The surface covered by this binder lay mostly across a set of beta strands, where tyrosines and aliphatic side chains sat beside a run of charged residues, with a loop near the start of the chain supplying a phenylalanine. It belonged to a DUF4783 domain-containing protein from Bacteroidota, and the binder was a 122-residue nanobody. The structures and every effect on binding described here came from computation, with nothing measured in an experiment.

Target sequence, possibly one domain of the protein: MVMAFMSQPTQAQDLTAKIAAAIRTANAKELGNHFNQTLDLRTPDSEGTYSKVQAEMIVKSFFSKYPPASYTQNHQGKSNDGSQYAIGVYKSGKHSFRTYYLVKNIGGKPVIHQLKFESED

Starting nanobody: QVQLVESGGGVVQAGGSLRLSCAASGSIRRHLTAAWYRQAPGNVRRLVAAILVFVGLTNYEDSVRGRFTISRDNAENTVSLQMNSLKPEDTAIYYCNVSLNVEPGTEEGSSWGQGTQVTVSS

Structure prediction before any mutation:
Amino acid sequence: MVMAFMSQPTQAQDLTAKIAAAIRTANAKELGNHFNQTLDLRTPDSEGTYSKVQAEMIVKSFFSKYPPASYTQNHQGKSNDGSQYAIGVYKSGKHSFRTYYLVKNIGGKPVIHQLKFESED
Amino acid sequence: QVQLVESGGGVVQAGGSLRLSCAASGSIRRHLTAAWYRQAPGNVRRLVAAILVFVGLTNYEDSVRGRFTISRDNAENTVSLQMNSLKPEDTAIYYCNVSLNVEPGTEEGSSWGQGTQVTVSS
């Protein structure tokens, strides 16, 4: 019980690599393919629990307003219940956002339960 | 340099409850984890509970799982530990920790409180 949270290498994992690629390319449709039916979503302009369809539209708006110049996943790993997390930095012009998401297995399918973009400024 | 101040410790009978609180003097917005550690006389300081902030994932020492709950209030810049069904073996000095790393309690990137005594009598 010494380690609180397991870290995983930054090597591509199937879903986390797909999520990172979708964010880097502002591909809200691809990212939305991995959403749970409802998810906790935060952007500078929106915060709440949204349907998959609503969340996709909100993320599309965020990508349009803040086009990605870069996205780097700095930390990723698993919790004790097998949930996967990632924490990274999303840059758009002069703006910097801490980006984090939580993936859970629902019926054997990994899906995004939380996705958040928080201003670091 | 963030300073942490614990409160809520004290003396309580076995079976009782206490809520520890940890207030930060400055922003802990950049800290990835918050945690509570405890140290009983003659023992090393050990992790009791940790929370990976922003994602909300928690981890607990086996002996406290189901009895203790760690939480963080981002708006109030505080970390709390709700302790229920207290036992004499929970007697210790409890320390708050916030860390810039995913691992709590790291030598680099951690800030610690001064500790608050919890004493559980039979």

Residues are numbered sequentially along each chain, without an antibody numbering scheme. Each trial made two replacements in the baseline, the best design up to that point, so an outcome belonged to the pair. Replacements always refer to the nanobody.

Trial 1 combined L32->F in CDR1 with F54->L in CDR2. The leucine had rested on the target's H75 and I87, and the phenylalanine on its R98 and Y100. The pair was predicted to weaken binding and was dropped. The variant could not be placed reliably on the target, so there were no new contacts to explain the loss.

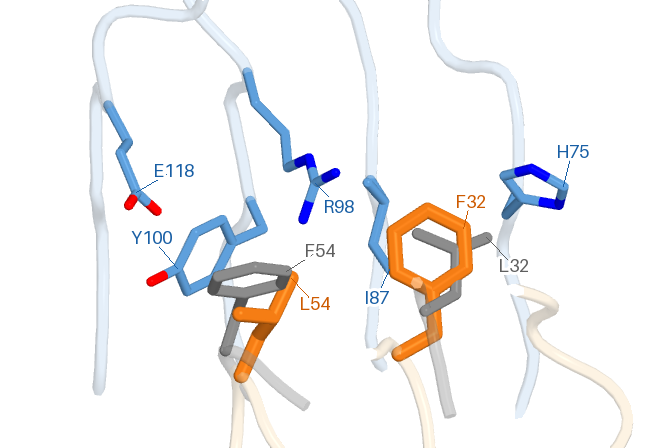
L32->F and F54->L near the target's H75, I87, R98 and Y100, with old side chains in gray, new ones in orange and target residues in blue. Throughout, dashed lines are the polar contacts of just the one model drawn; the text counts only contacts that most of the models share.

Trial 2 tried T33->Q in CDR1 and L52->M in CDR2. Both original residues touched the target's F5, and the leucine also reached its Y85 and I87. What happened to predicted binding was that it fell sharply, leaving the starting design in place. No dependable pose emerged. Longer, more flexible side chains may have fitted poorly around the F5 ring.

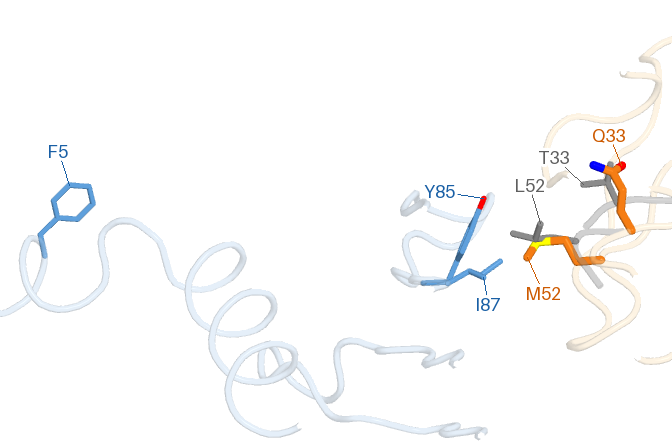
T33->Q and L52->M beside the target's F5, Y85 and I87.

Trial 3 paired V55->I in CDR2 with V102->P in CDR3. V55 lay against the target's Y85 and Y100, with a backbone hydrogen bond to its Q114, while V102 touched the target's F5 and H75. In the model, the variant seemed to bind more strongly, and it became the baseline. Isoleucine kept valine's contacts and also reached the target's L102, plausibly filling spare hydrophobic space with its extra carbon. Proline sat on the target's H75 and Y85, and the nanobody's L57 gained contact with F5.

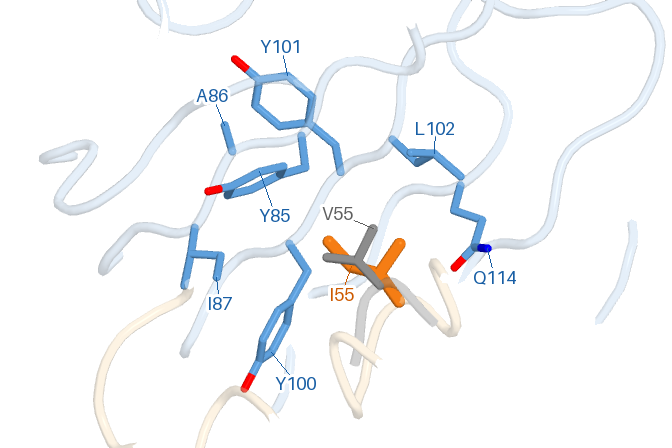
V55->I among the target's Y85, Y100, L102 and Q114.

Trial 4 made L32->I and P102->G, where the leucine had touched the target's H75 and I87, and the proline its H75 and Y85. With this pair, computed binding went down, and neither was kept. Isoleucine held only H75, and glycine merely grazed F5 and H75. The nanobody's R30 gained a backbone hydrogen bond to the target's R98, but its I55 lost the one to Q114. Removing the proline ring probably cost both packing and loop rigidity.

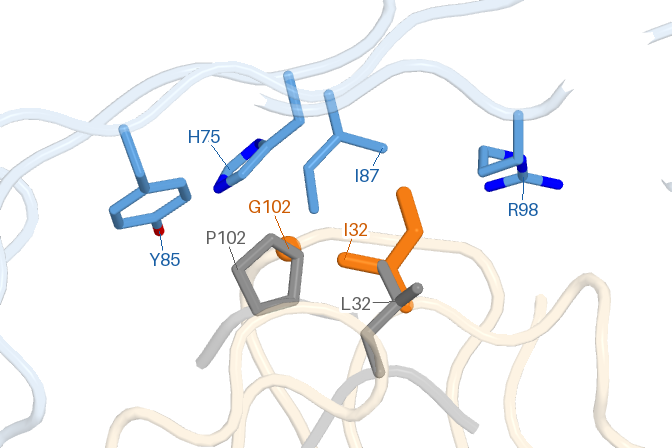
L32->I and P102->G near the target's H75, Y85, I87 and R98.

Trial 5 combined L32->I with F54->I. L32 still touched the target's H75 and I87, while F54 now lay on its Y100 and made a backbone hydrogen bond to its K116. These replacements were predicted to strengthen binding, and both joined the baseline. I32 rested on I87, and I54 preserved the phenylalanine's contacts. The nanobody's R30 formed a backbone hydrogen bond to the target's R98, and its E61 touched the target's M1. Beta-branched residues favor extended backbones, which might have helped the loops settle against the strands.

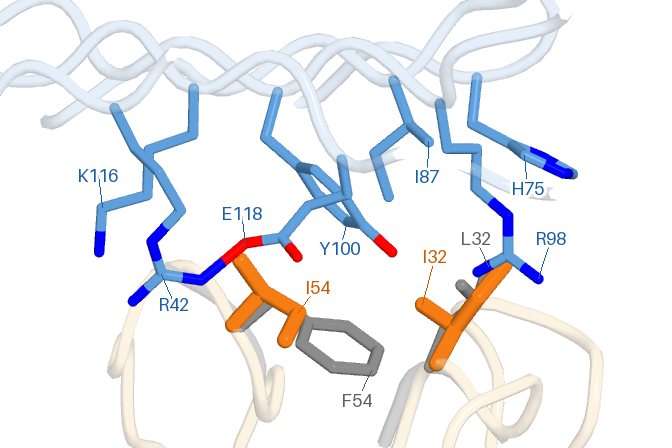
L32->I and F54->I near the target's I87, R98, Y100 and K116.

Trial 6 introduced L52->R and P102->L. The leucine had packed against the target's F5 and Y85, and the proline against its H75 and Y85. Predicted binding dropped steeply, so the baseline stood. The model found no convincing placement. A likely problem was arginine's charge, which would be costly to bury between aromatic rings.

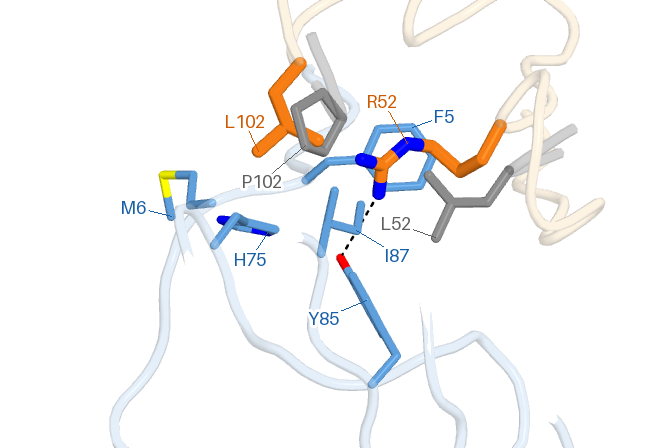
L52->R and P102->L beside the target's F5, H75 and Y85.

Trial 7 made I55->H and T58->M in CDR2. I55 contacted the target's Y85, Y100 and L102 and bonded to Q114 through its backbone, whereas T58 only brushed the target's F5. The variant appeared in the model to bind far less strongly than the baseline and was discarded. Its pose was uncertain, but a flat, polar histidine may have suited a spot occupied by branched hydrocarbon poorly.

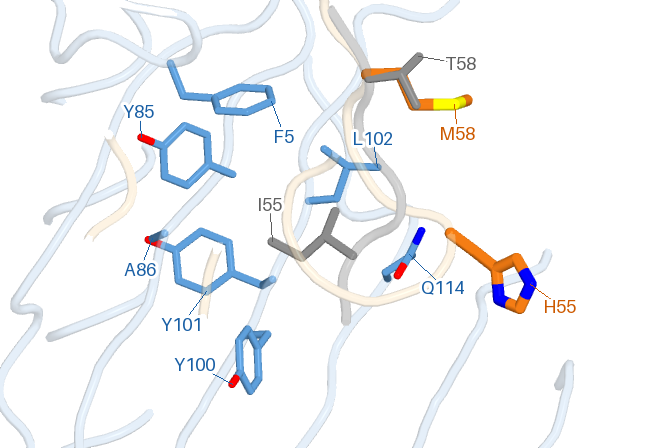
I55->H and T58->M, overlaid on the earlier design's pose, near the target's F5, Y85, Y100 and L102.

Trial 8 paired T33->F with N59->Q in CDR2. The threonine touched the target's F5. The asparagine lay against its A4 and F5, hydrogen bonding to the A4 backbone and to N80. Here the expected binding went down a long way, and the pair was set aside. With no trustworthy pose, the cause stayed open: phenylalanine could have crowded F5, or the longer glutamine could have misplaced the hydrogen-bonding amide.

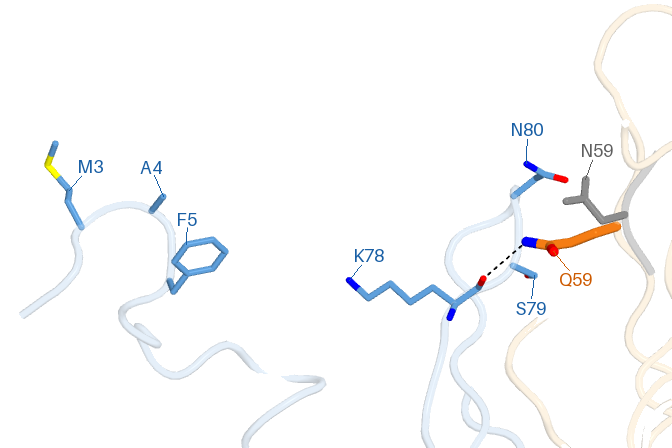
N59->Q near the target's A4, F5 and N80.

Trial 9 tried I51->G and N59->G, both in CDR2. I51 had only a glancing contact with the target's F5, while N59 had its packing and its hydrogen bonds to the target's A4 and N80. The glycines were predicted to weaken binding greatly and were not kept. No reliable complex was modelled. Losing the amide would remove any side-chain hydrogen bonds, and both glycines probably loosened the loop.

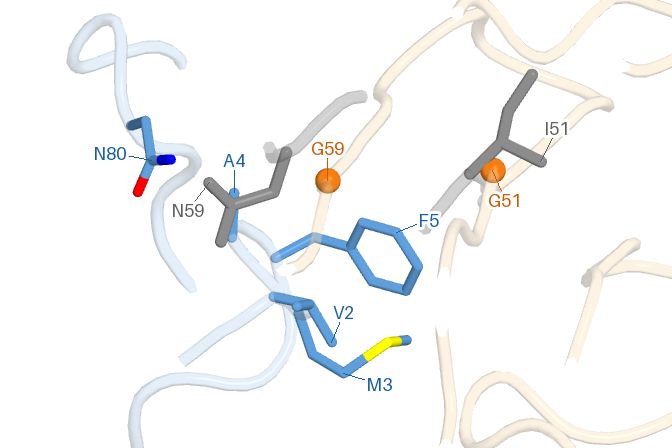
I51->G and N59->G near the target's A4, F5 and N80.

Trial 10 made I32->L and I55->V, restoring two starting residues. I32 had touched the target's I87, and I55 its Y85, Y100 and L102. What happened to computed binding was that it declined, so the isoleucines stayed. Leucine still reached I87, and valine kept L102 and the backbone bond to Q114, but lost both tyrosines. The nanobody's E61 also left the target's M1. Thinner packing at position 55 was a plausible cause.

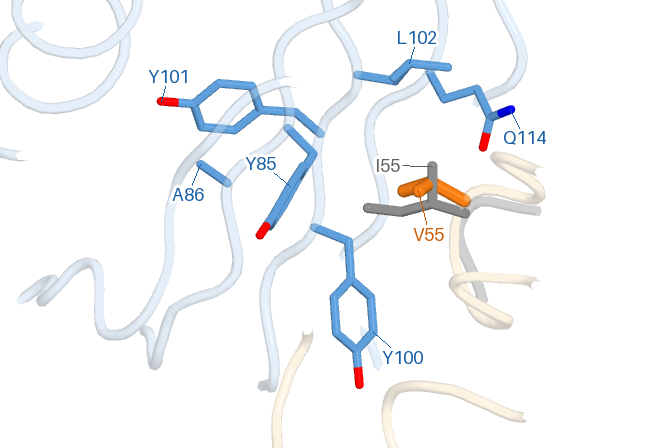
I55->V beside the target's Y85, Y100, L102 and Q114.

Trial 11 combined L52->P with L57->M in CDR2. L52 sat against the target's F5 and Y85, and L57 against its S79 and L102. This variant seemed, by prediction, to bind much more weakly than the baseline and was dropped. It had no credible pose. Proline lacks both leucine's reach and a backbone NH, so it may have shortened the contact and distorted CDR2.

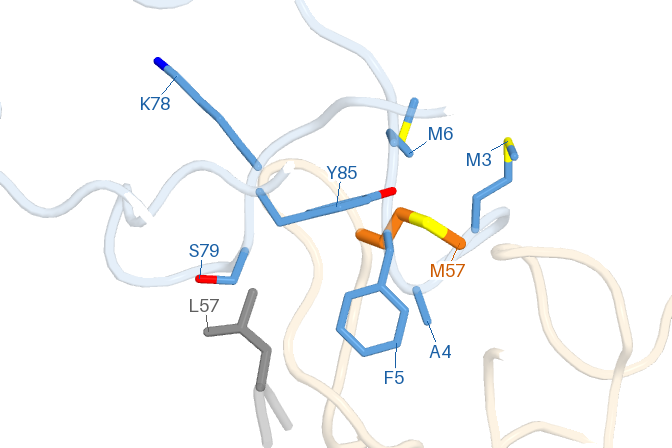
L57->M, overlaid on the earlier design's pose, near the target's F5, S79 and Y85.

Trial 12 paired L52->Q with E103->H in CDR3. The leucine's partners were the target's F5 and Y85, and the glutamate leaned on its M3. For this pair, modelled binding went down heavily, and the baseline was retained. The nanobody could not be positioned with confidence. Glutamine is near leucine in size, so its polarity in an aromatic setting was one suspect.

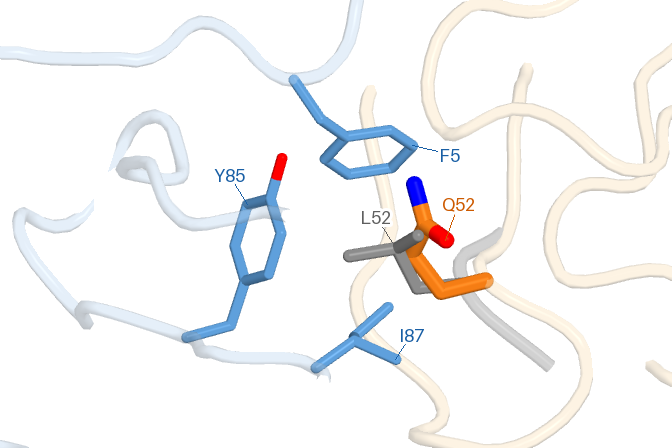
L52->Q, overlaid on the earlier design's pose, beside the target's F5, Y85 and I87.

Trial 13 made L52->R and I55->A, at positions that together covered the target's F5, Y85, Y100 and L102. The pair was predicted to weaken binding severely and went no further. There was no firm pose to inspect, but adding a charge while trimming a neighboring hydrophobic side chain would be expected to spoil the packing around Y85.

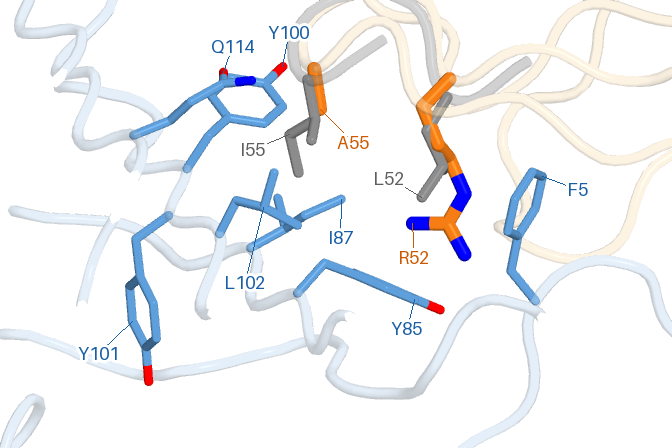
L52->R and I55->A, overlaid on the earlier design's pose, near the target's F5, Y85, Y100 and L102.

Trial 14 tried N101->T and E103->F in CDR3. The asparagine made slight contact with the target's H75, and the glutamate touched its M3. Predicted binding fell a long way, and neither replacement was adopted. The placement was unreliable, and those modest original contacts did not explain so large a loss.

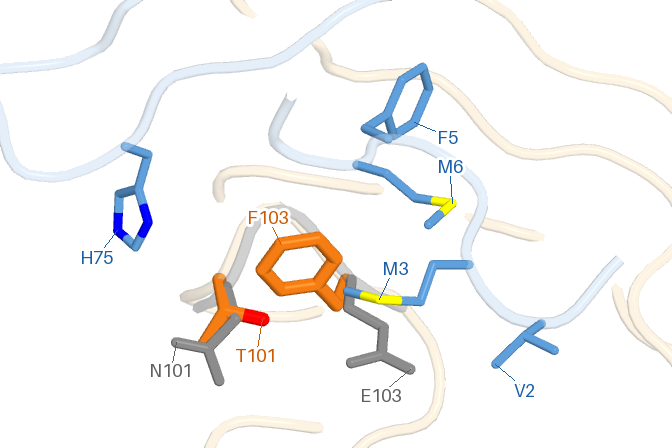
N101->T and E103->F, overlaid on the earlier design's pose, near the target's M3, F5 and H75.

Trial 15 combined L57->V with P102->M. The leucine had touched the target's S79 and L102, and the proline its H75 and Y85. In the model, the variant seemed to bind far more strongly, and it became the baseline. Valine sat against S79 and Y85, while methionine spanned the target's F5, H75 and I87, perhaps because its long, flexible side chain could follow that uneven surface.

The neighbors shifted too. The nanobody's I32 moved from the target's I87 to R98, and its R29 gained a salt bridge with the target's E118, though close to the like charge of R42. Its I55 lost contact with the target's L102, and N59 stopped packing against A4. The predicted gain could have come from this wider rearrangement.

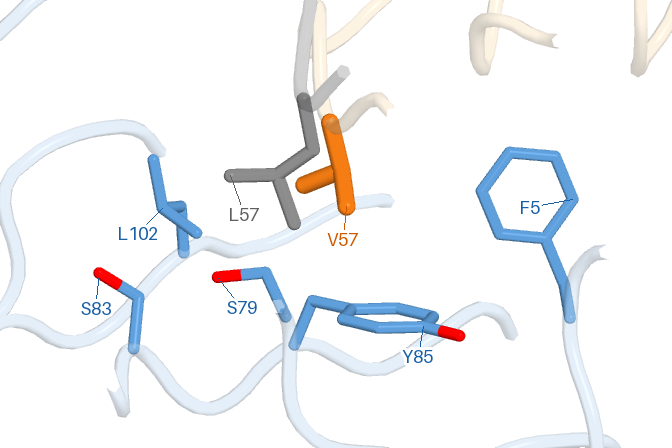
L57->V near the target's S79, Y85 and L102.

Trial 16 made V57->P and, in CDR3, P104->D. The valine had rested on the target's S79 and Y85, and the proline on its A4. With these, computed binding went down sharply, and both were rejected. P57 touched the target's L102 instead, and D104 found no lasting partner. Nanobody residues 58 to 60 gained hydrogen bonds to the target's N80, but L52, I54 and I55 lost packing against its I87, K116 and Y85, respectively. The new bonds apparently did not make up for the disturbed packing.

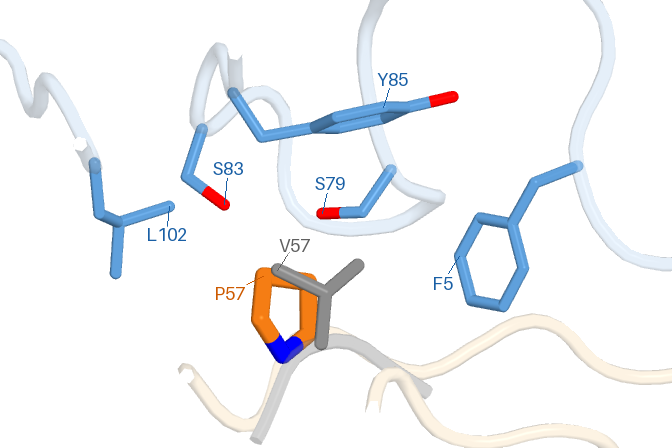
V57->P near the target's S79, Y85 and L102.

Trial 17 restored two starting residues with I54->F and M102->V. I54 had touched the target's Y100, K116 and E118, and M102 its F5, H75 and I87. The pair was predicted to weaken binding and was not kept. Phenylalanine retained the backbone bond to K116 but lost its packing there, and valine fell short of I87. The nanobody's E103 gained hydrogen bonds to the backbone of the target's A4 and F5, but the R29 salt bridge and I32's contact with R98 disappeared. Those losses probably outweighed the gains.

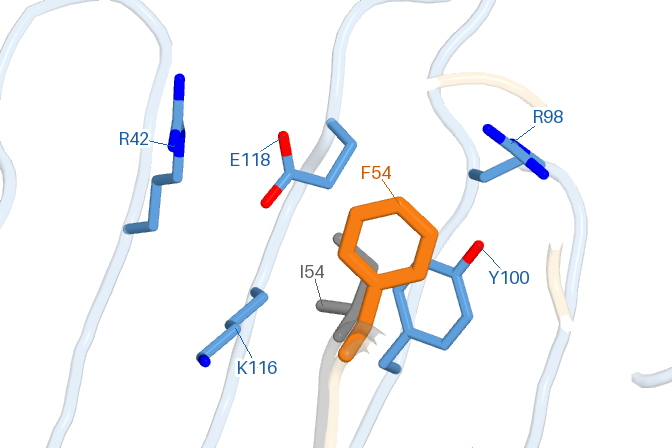
I54->F beside the target's Y100, K116 and E118.

The best design was the one from trial 15, carrying L32->I, F54->I, V55->I, L57->V and V102->M. It had a confidently modelled interface and was predicted to bind far more strongly than the start.

Final nanobody: QVQLVESGGGVVQAGGSLRLSCAASGSIRRHITAAWYRQAPGNVRRLVAAILVIIGVTNYEDSVRGRFTISRDNAENTVSLQMNSLKPEDTAIYYCNVSLNMEPGTEEGSSWGQGTQVTVSS

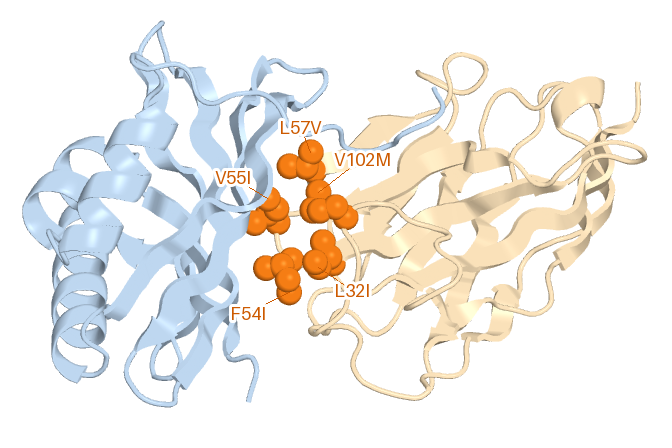
The whole final complex, with the target in pale blue, the nanobody in pale orange and the side chains that differ from the start as orange spheres.

For this target, the predictions favored aliphatic side chains over the patch formed by its F5, Y85, I87 and Y100. On the nanobody, that meant leucine at 52, isoleucines at 54 and 55, a compact valine at 57, and methionine at 102 reaching across to the target's H75. The backbone at 54 and 55 also hydrogen bonded to the target's K116 and Q114. Around this center, the favored design kept a small threonine at 33 against the target's F5, with asparagine at 59 and proline at 104 beside its A4. At the charged edge, the nanobody's I32 and R30 met the target's R98, and its R29 paired with E118.

The predictions disfavored pairs that replaced L52, T33, N59 or E103, put histidine or alanine at 55, introduced glycines, or placed proline in CDR2. Since no replacement was tested alone, these remained leads about individual positions. Overall, the modelled interface favored close hydrophobic packing, and extra hydrogen bonds at the rim did not rescue variants that lost it.